Researcher: The target is 5-carboxymethyl-2-hydroxymuconate isomerase from Acinetobacter: MPHVQVEYSANIQSLDKIGLLKQINQALITTGLVQAQDVKTRITANLDYVIGLGDTSQGYIHVQLSILSGRNETEKALLQDQVLIALQEFQAAAPQKLQVQLSSELIEMSKQFYRKAVVEIA

The starting binder is a nanobody: QVQLVESGGGLVQAGGSLRLSCAASGITVSRYAMAWYRQDPGKQRALVARILRGDYTLYDDSVKGRFTISRDNAKNTVHLQMNSLKPEDTAVYYCNAISWRSGKEYWGQGTQVTVSS

Structure prediction before any mutation:
């Protein structure tokens, strides 16, 4: 049940937001460790941010991946690395006049404290 | 027009080796998740090996240590080196590509691998 949150510093102009989210989802799905219908990805521009002591020549894109517990360390590392590489490839295809810091973080959600339901549409 | 053309299948004795090749046209293999699938009679296609971003590889447990997937970007091809073949490896093998950008999926026509005991 992967939940993905992307946040970025708003000084990154003209970011193809939907394109980035799709590439992250494809990176996750192709590992075979998550199901396509379960991946939910969202993105937020951070209008108010500070990097270090106020360096305006830097930007960031940070991805938080939340998955259910139970995967081993190799599987978790694969998911994190595939997300980071997708970020690197995305930025290489649309370079910025900023030093952009890219990060991928994985958080495990407890299976015991996670609930999901689907509401069907007629 | 995207085409994936498999070659290198055939008949081989148990313990032997084969090298499958997938020649791609209409796509650049470095921009795709490339994979080999197999299909047994009456069954759905099953993943054998996949090569991901950064050349990370995934293998089905039954082939780990015996099969190696690789990508040749200069020739725009993907290979499956199949060593220590067993009769259980007999199947039709398919090349598969999934676009990193669009998620569009493509399949080859398949190549038969037959391993005699």
């Amino acid at each position: 049940m992967p939940h993905v949150q992307v946040e970025y510093s708003a000084n990154i102009q003209s970011l193809d937001k939907i394109g980035l989210l799709k590439q992250i989802n494809q990176a996750l799905i192709t590992t075979g460790l998550v199901q396509a219908q379960d991946v939910k990805t969202r993105i937020t521009a951070n209008l108010d941010y500070v990097i270090g002591l106020g360096d305006t020549s830097q930007g960031y894109i940070h991805v938080q991946l939340s998955i259910l517990s139970g995967r081993n360390e190799t599987e978790k590392a694969l998911l994190q690395d595939q997300v980071l590489i997708a970020l690197q490839e995305f930025q290489a295809a649309a370079p910025q006049k900023l030093q952009v810091q890219l990060s991928s973080e994985l958080i495990e959600m407890s299976k015991q404290f996670y609930r999901k339901a689907v509401v069907e549409i007629a | 027009q995207v085409q994936l053309v498999e070659s290198g299948g055939g008949l081989v004795q148990a313990g032997g080796s084969l090298r499958l090749s997938c020649a791609a046209s209409g796509i650049t293999v470095s921009r795709y998740a490339m994979a080999w699938y197999r299909q047994d009679p009456g069954k759905q296609r099953a993943l054998v090996a996949r090569i991901l971003r950064g050349d990370y590889t995934l293998y089905d447990d039954s082939v780990k240590g015996r099969f190696t997937i690789s990508r040749d970007n200069a020739k725009n091809t993907v290979h499956l080196q199949m060593n220590s073949l067993k009769p259980e490896d007999t199947a039709v093998y398919y090349c598969n590509a999934i676009s990193w950008r669009s998620g569009k999926e493509y399949w080859g026509q398949g190549t038969q691998v037959t391993v005699s005991s």

How does it sit?

Modeller: Against a helical surface, mostly through CDR2. Numbering sequentially along each chain, binder L52 rests on target T30, T31, L78 and Q82, with binder R53, Y56 and L58 contacting the same face. Binder A33 in CDR1 and W100 in CDR3 touch target T30. All structures and outcomes here are computed, not measured.

Researcher: Weaker or stronger with R101T, in CDR3?

Modeller: Neither, as predicted, so the start remains the incumbent. Arginine only grazes target K22 and Q23, and threonine settles against Q23, apparently to little effect.

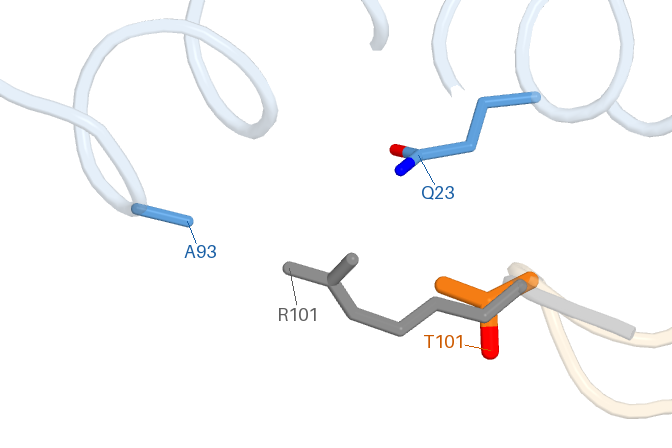
R101T near target Q23 and A93, with the old side chain gray, the new one orange and target residues blue. In every panel, a dashed line is a polar contact in that particular model; the text goes by what most predictions agree on, which may be fewer bonds.

Researcher: Is the L58E mutant predicted to bind better?

Modeller: No, worse. Leucine lies against target T31, while the glutamate mutant has no reliable placement. A charge is probably costly at this contact.

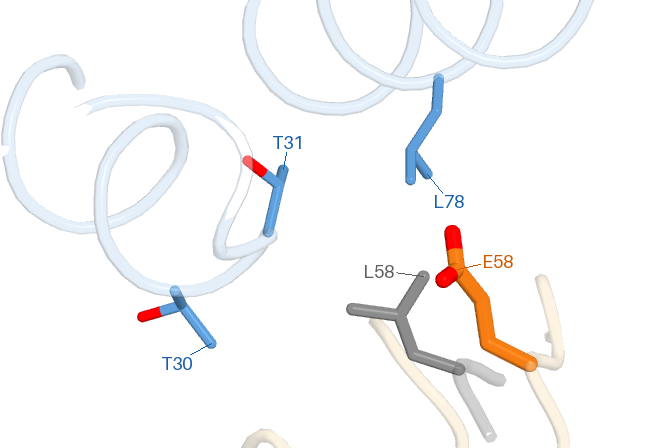
L58E with target T30, T31 and L78.

Researcher: What's the predicted effect of R53L/Y56F?

Modeller: Neutral. Position 53 keeps its backbone hydrogen bond to target Q82 and contact with I85, but loses A86 and the E89 salt bridge. Phenylalanine covers target L78, D81 and I85 as tyrosine does, without the hydrogen bond to D81. Binder W100 also leaves target T30. The pair isn't kept.

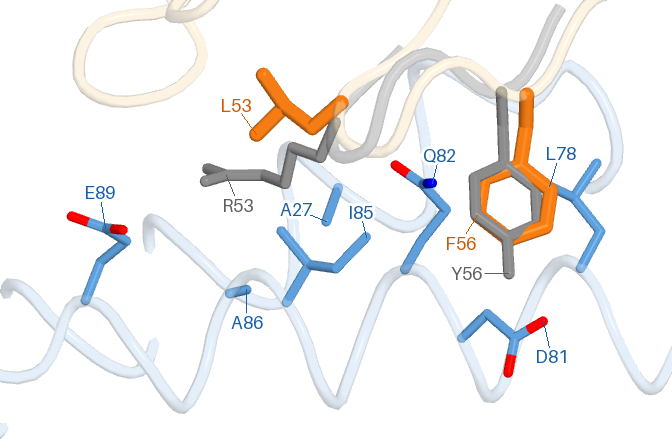
R53L/Y56F with target L78, D81, Q82, I85 and E89.

Researcher: Weaker or stronger with Y56N?

Modeller: Predicted weaker, with an uncertain pose. Asparagine is probably too short to replace a ring spanning target L78, D81 and I85.

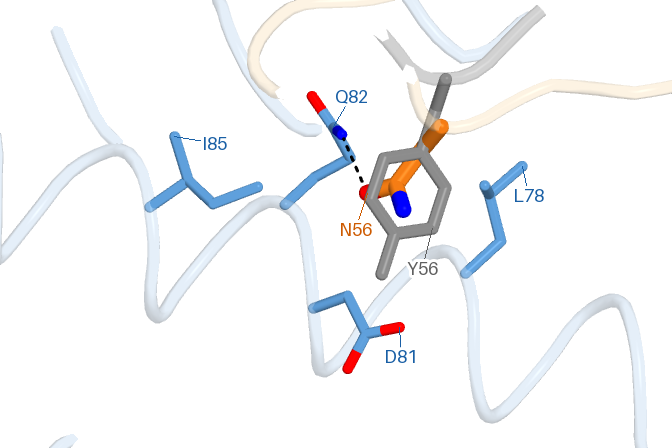
Y56N with target L78, D81, Q82 and I85.

Researcher: Is R53L alone predicted to be better?

Modeller: Yes, and it becomes the incumbent. The salt bridge to target E89 goes, while the Q82 backbone bond and I85 contact stay. Leucine may suit the nonpolar I85 better. Since adding Y56F cancels the gain, the tyrosine hydroxyl seems useful.

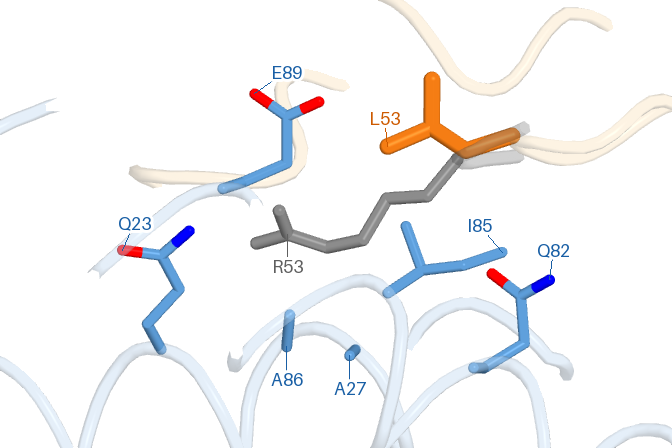
R53L with target Q82, I85, A86 and E89.

Researcher: What does W100E do to predicted binding?

Modeller: It lowers it sharply. In the incumbent, tryptophan lies against target A27, T30 and Q82; with glutamate, no dependable pose emerges. Trading a broad nonpolar surface for a charge is the likely cost.

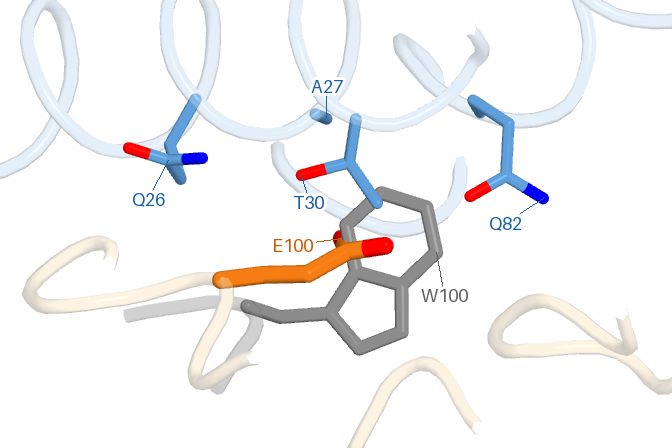
W100E with target Q26, A27, T30 and Q82.

Researcher: Weaker or stronger with A33V/L58I?

Modeller: Predicted stronger, so both are carried forward. Valine presses on target T30, which alanine hardly reaches, and isoleucine keeps T31 but releases L78. Binder R50 gains a hydrogen bond to the target T30 backbone, and binder W100 reaches target I85, while binder L52 and L53 lose target L78 and I85 respectively. The fit around T30 may be snugger, but neither mutation can be credited alone.

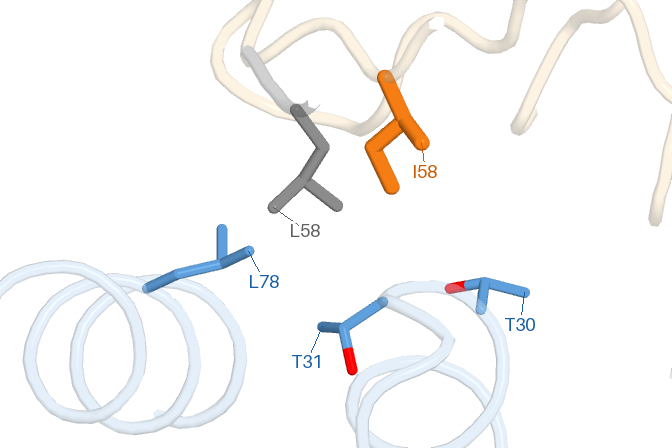
L58I with target T30, T31 and L78.

Researcher: Is L53T predicted to improve on that?

Modeller: No, it's far worse, and its placement is unreliable. Leucine's only contact here is the backbone bond to target Q82, which threonine could also make, so the contacts don't explain the drop.

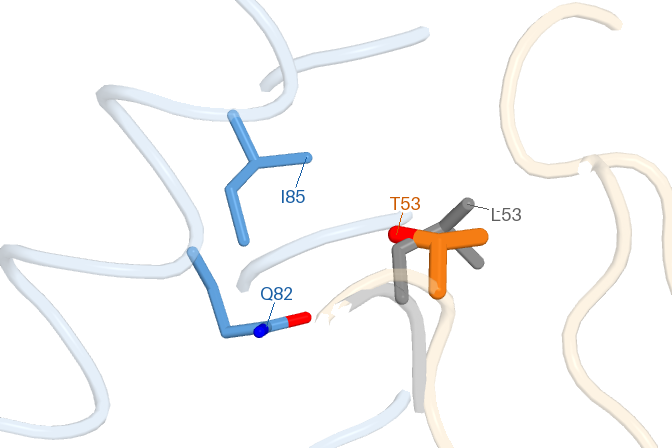
L53T laid onto the earlier design's pose, with target Q82 and I85.

Researcher: The predicted effect of L52M?

Modeller: Negative. Methionine touches the same target T30, T31 and Q82, and binder I58 even gains target L78. The contacts give no reason, though leucine's branched, less flexible shape may fit better.

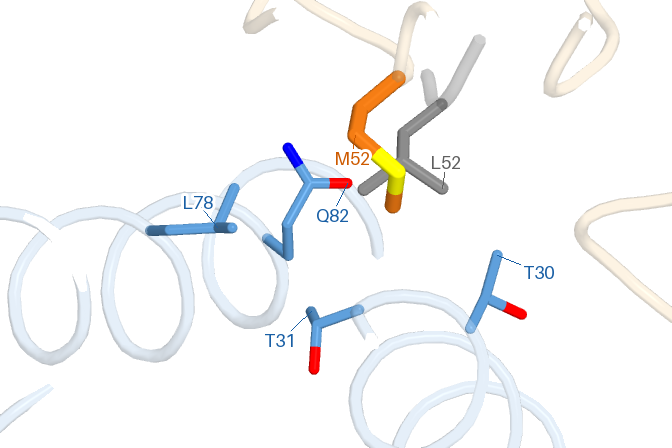
L52M with target T30, T31, L78 and Q82.

Researcher: Weaker or stronger with S99Y, in CDR3?

Modeller: Predicted weaker. Serine brushes target Q26, and tyrosine finds no lasting contact. The added bulk might disturb the loop.

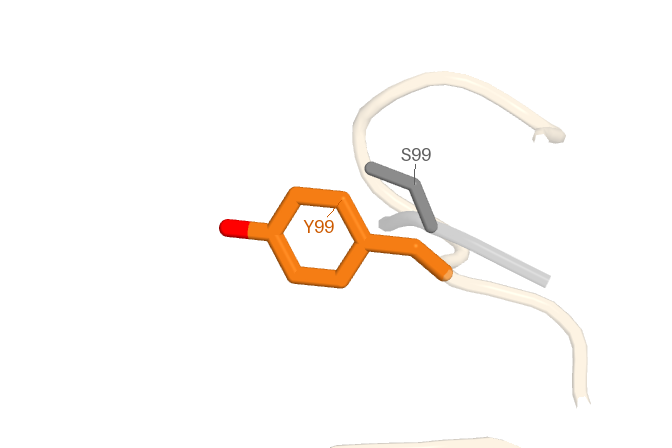
S99Y, with no target residue close enough to draw.

Researcher: Is the R101Y mutant the better predicted binder?

Modeller: No, it's worse. In this incumbent, arginine hydrogen-bonds to target Q23 and the E89 backbone. Tyrosine only leans on Q23. Losing those bonds may matter now, although threonine is tolerated in the starting design.

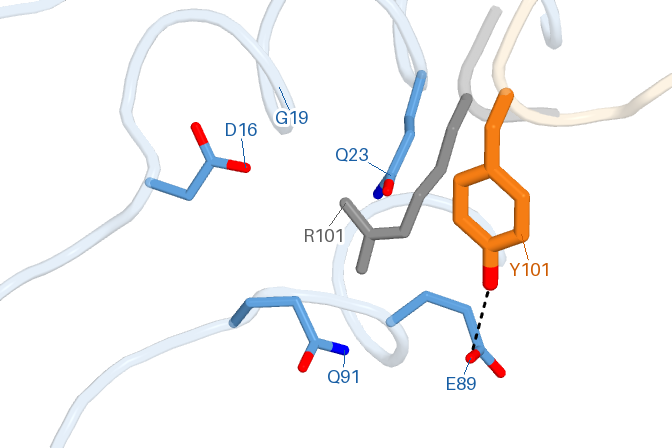
R101Y with target G19, Q23, E89 and Q91.

Researcher: And the predicted effect of L53W/Y56F?

Modeller: Negative. Tryptophan keeps the backbone bond to target Q82 and adds I85 and E89, while position 56 extends from target L78 to D81 and I85. Binder W100 loses target I85, so the rings may compete for room, but the two mutations' effects can't be separated.

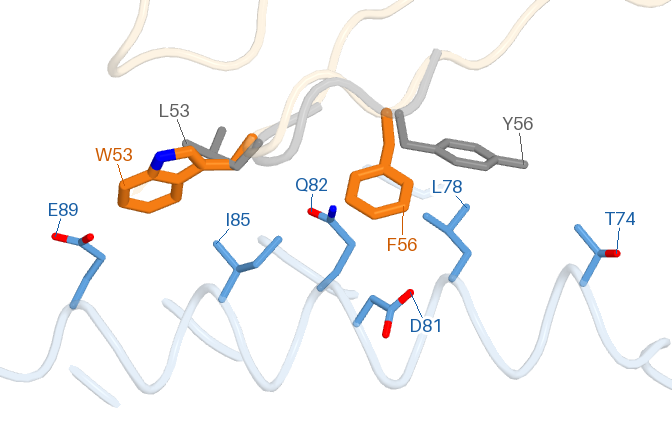
L53W/Y56F with target L78, D81, Q82, I85 and E89.

Researcher: Weaker or stronger with R50S, in CDR2?

Modeller: Much weaker in the prediction, without a trustworthy pose. Arginine reaches the target T30 backbone with a hydrogen bond, and serine is presumably too short to supply that anchor.

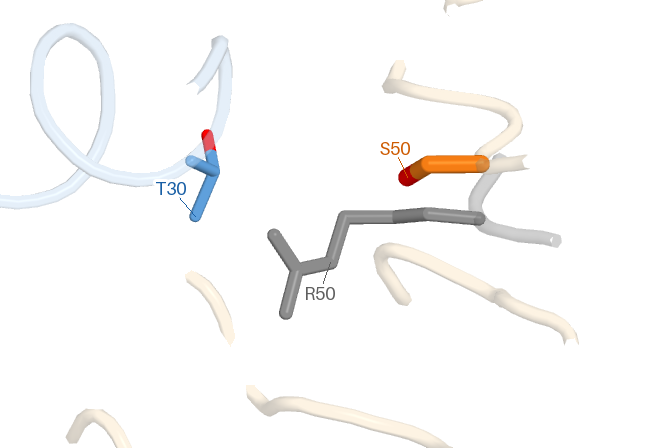
R50S with target T30.

Researcher: Is Y56N predicted to help the present incumbent?

Modeller: No, it's worse. Both side chains touch target L78, and binder L52 regains L78 too. That doesn't explain the loss, but both backgrounds prefer the large ring to the small amide.

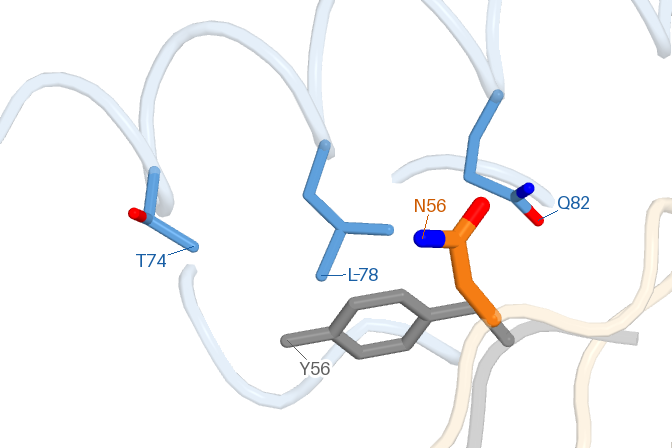
Y56N with target T74, L78 and Q82.

Researcher: The predicted effect of W100M?

Modeller: Positive, making it the incumbent. Tryptophan by now rests on target I85 and A86, whereas methionine lies along Q26, A27 and T30. Binder L53 recovers target I85, though binder R101 loses its hydrogen bond to target Q23. A flexible nonpolar chain may fit this helix while leaving room for the leucine.

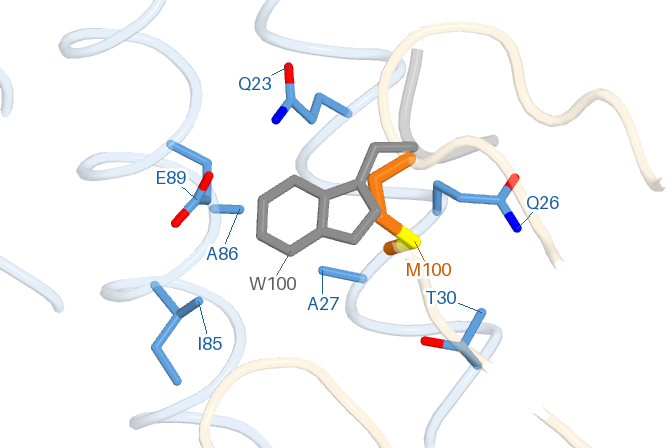
W100M with target Q26, A27, T30, I85 and A86.

Researcher: Weaker or stronger with L53F?

Modeller: Predicted weaker. Both residues make the backbone bond to target Q82 and touch I85 and E89, so the contacts don't distinguish them. A rigid ring may fit less comfortably.

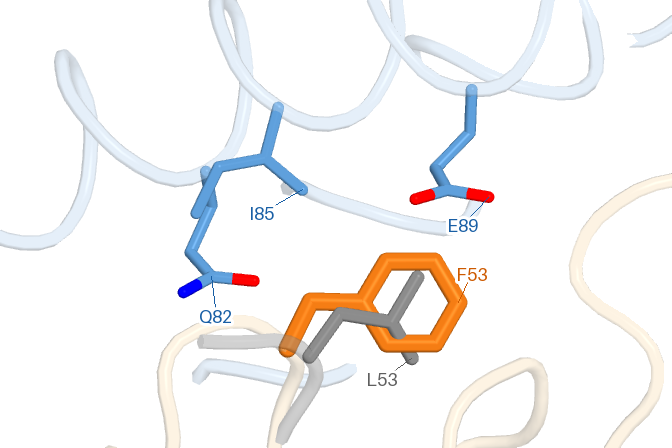
L53F with target Q82, I85 and E89.

Researcher: Which design comes out best overall?

Modeller: A33V/R53L/L58I/W100M, predicted to bind far better than the start, with a confidently modelled interface: QVQLVESGGGLVQAGGSLRLSCAASGITVSRYVMAWYRQDPGKQRALVARILLGDYTIYDDSVKGRFTISRDNAKNTVHLQMNSLKPEDTAVYYCNAISMRSGKEYWGQGTQVTVSS

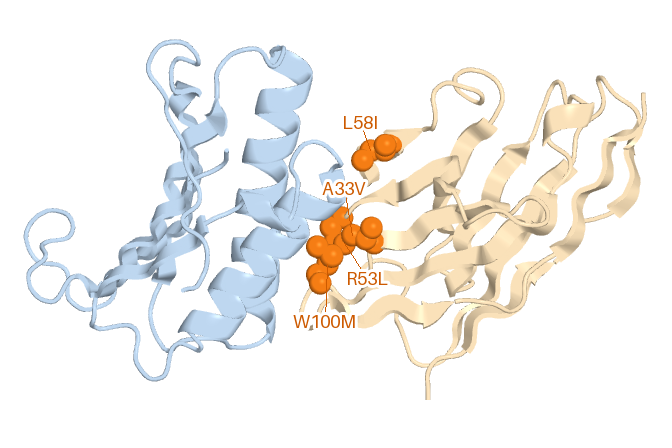
The final complex, with the target pale blue, the binder pale orange and side chains that differ from the start as orange spheres.

Researcher: What does this target want from a binder?

Modeller: The predictions favor medium-sized nonpolar side chains around target T30 and T31: binder V33, L52, I58 and M100, the last also covering target Q26 and A27. They favor a long hydrogen-bond donor, binder R50, reaching the target T30 backbone.

On the neighboring helix, they prefer leucine at binder 53, lying on target I85 with its backbone bonded to Q82, and tyrosine at binder 56, covering target L78 and bonding to D81. Binder R31 forms a salt bridge with target E89, though no mutant tests its value.

They disfavor glutamate at binder 58 or 100, short polar residues at 50, 53 or 56, methionine at 52, and aromatic replacements at 53, 99 or 101. Fit appears to matter more than simply touching more of the target.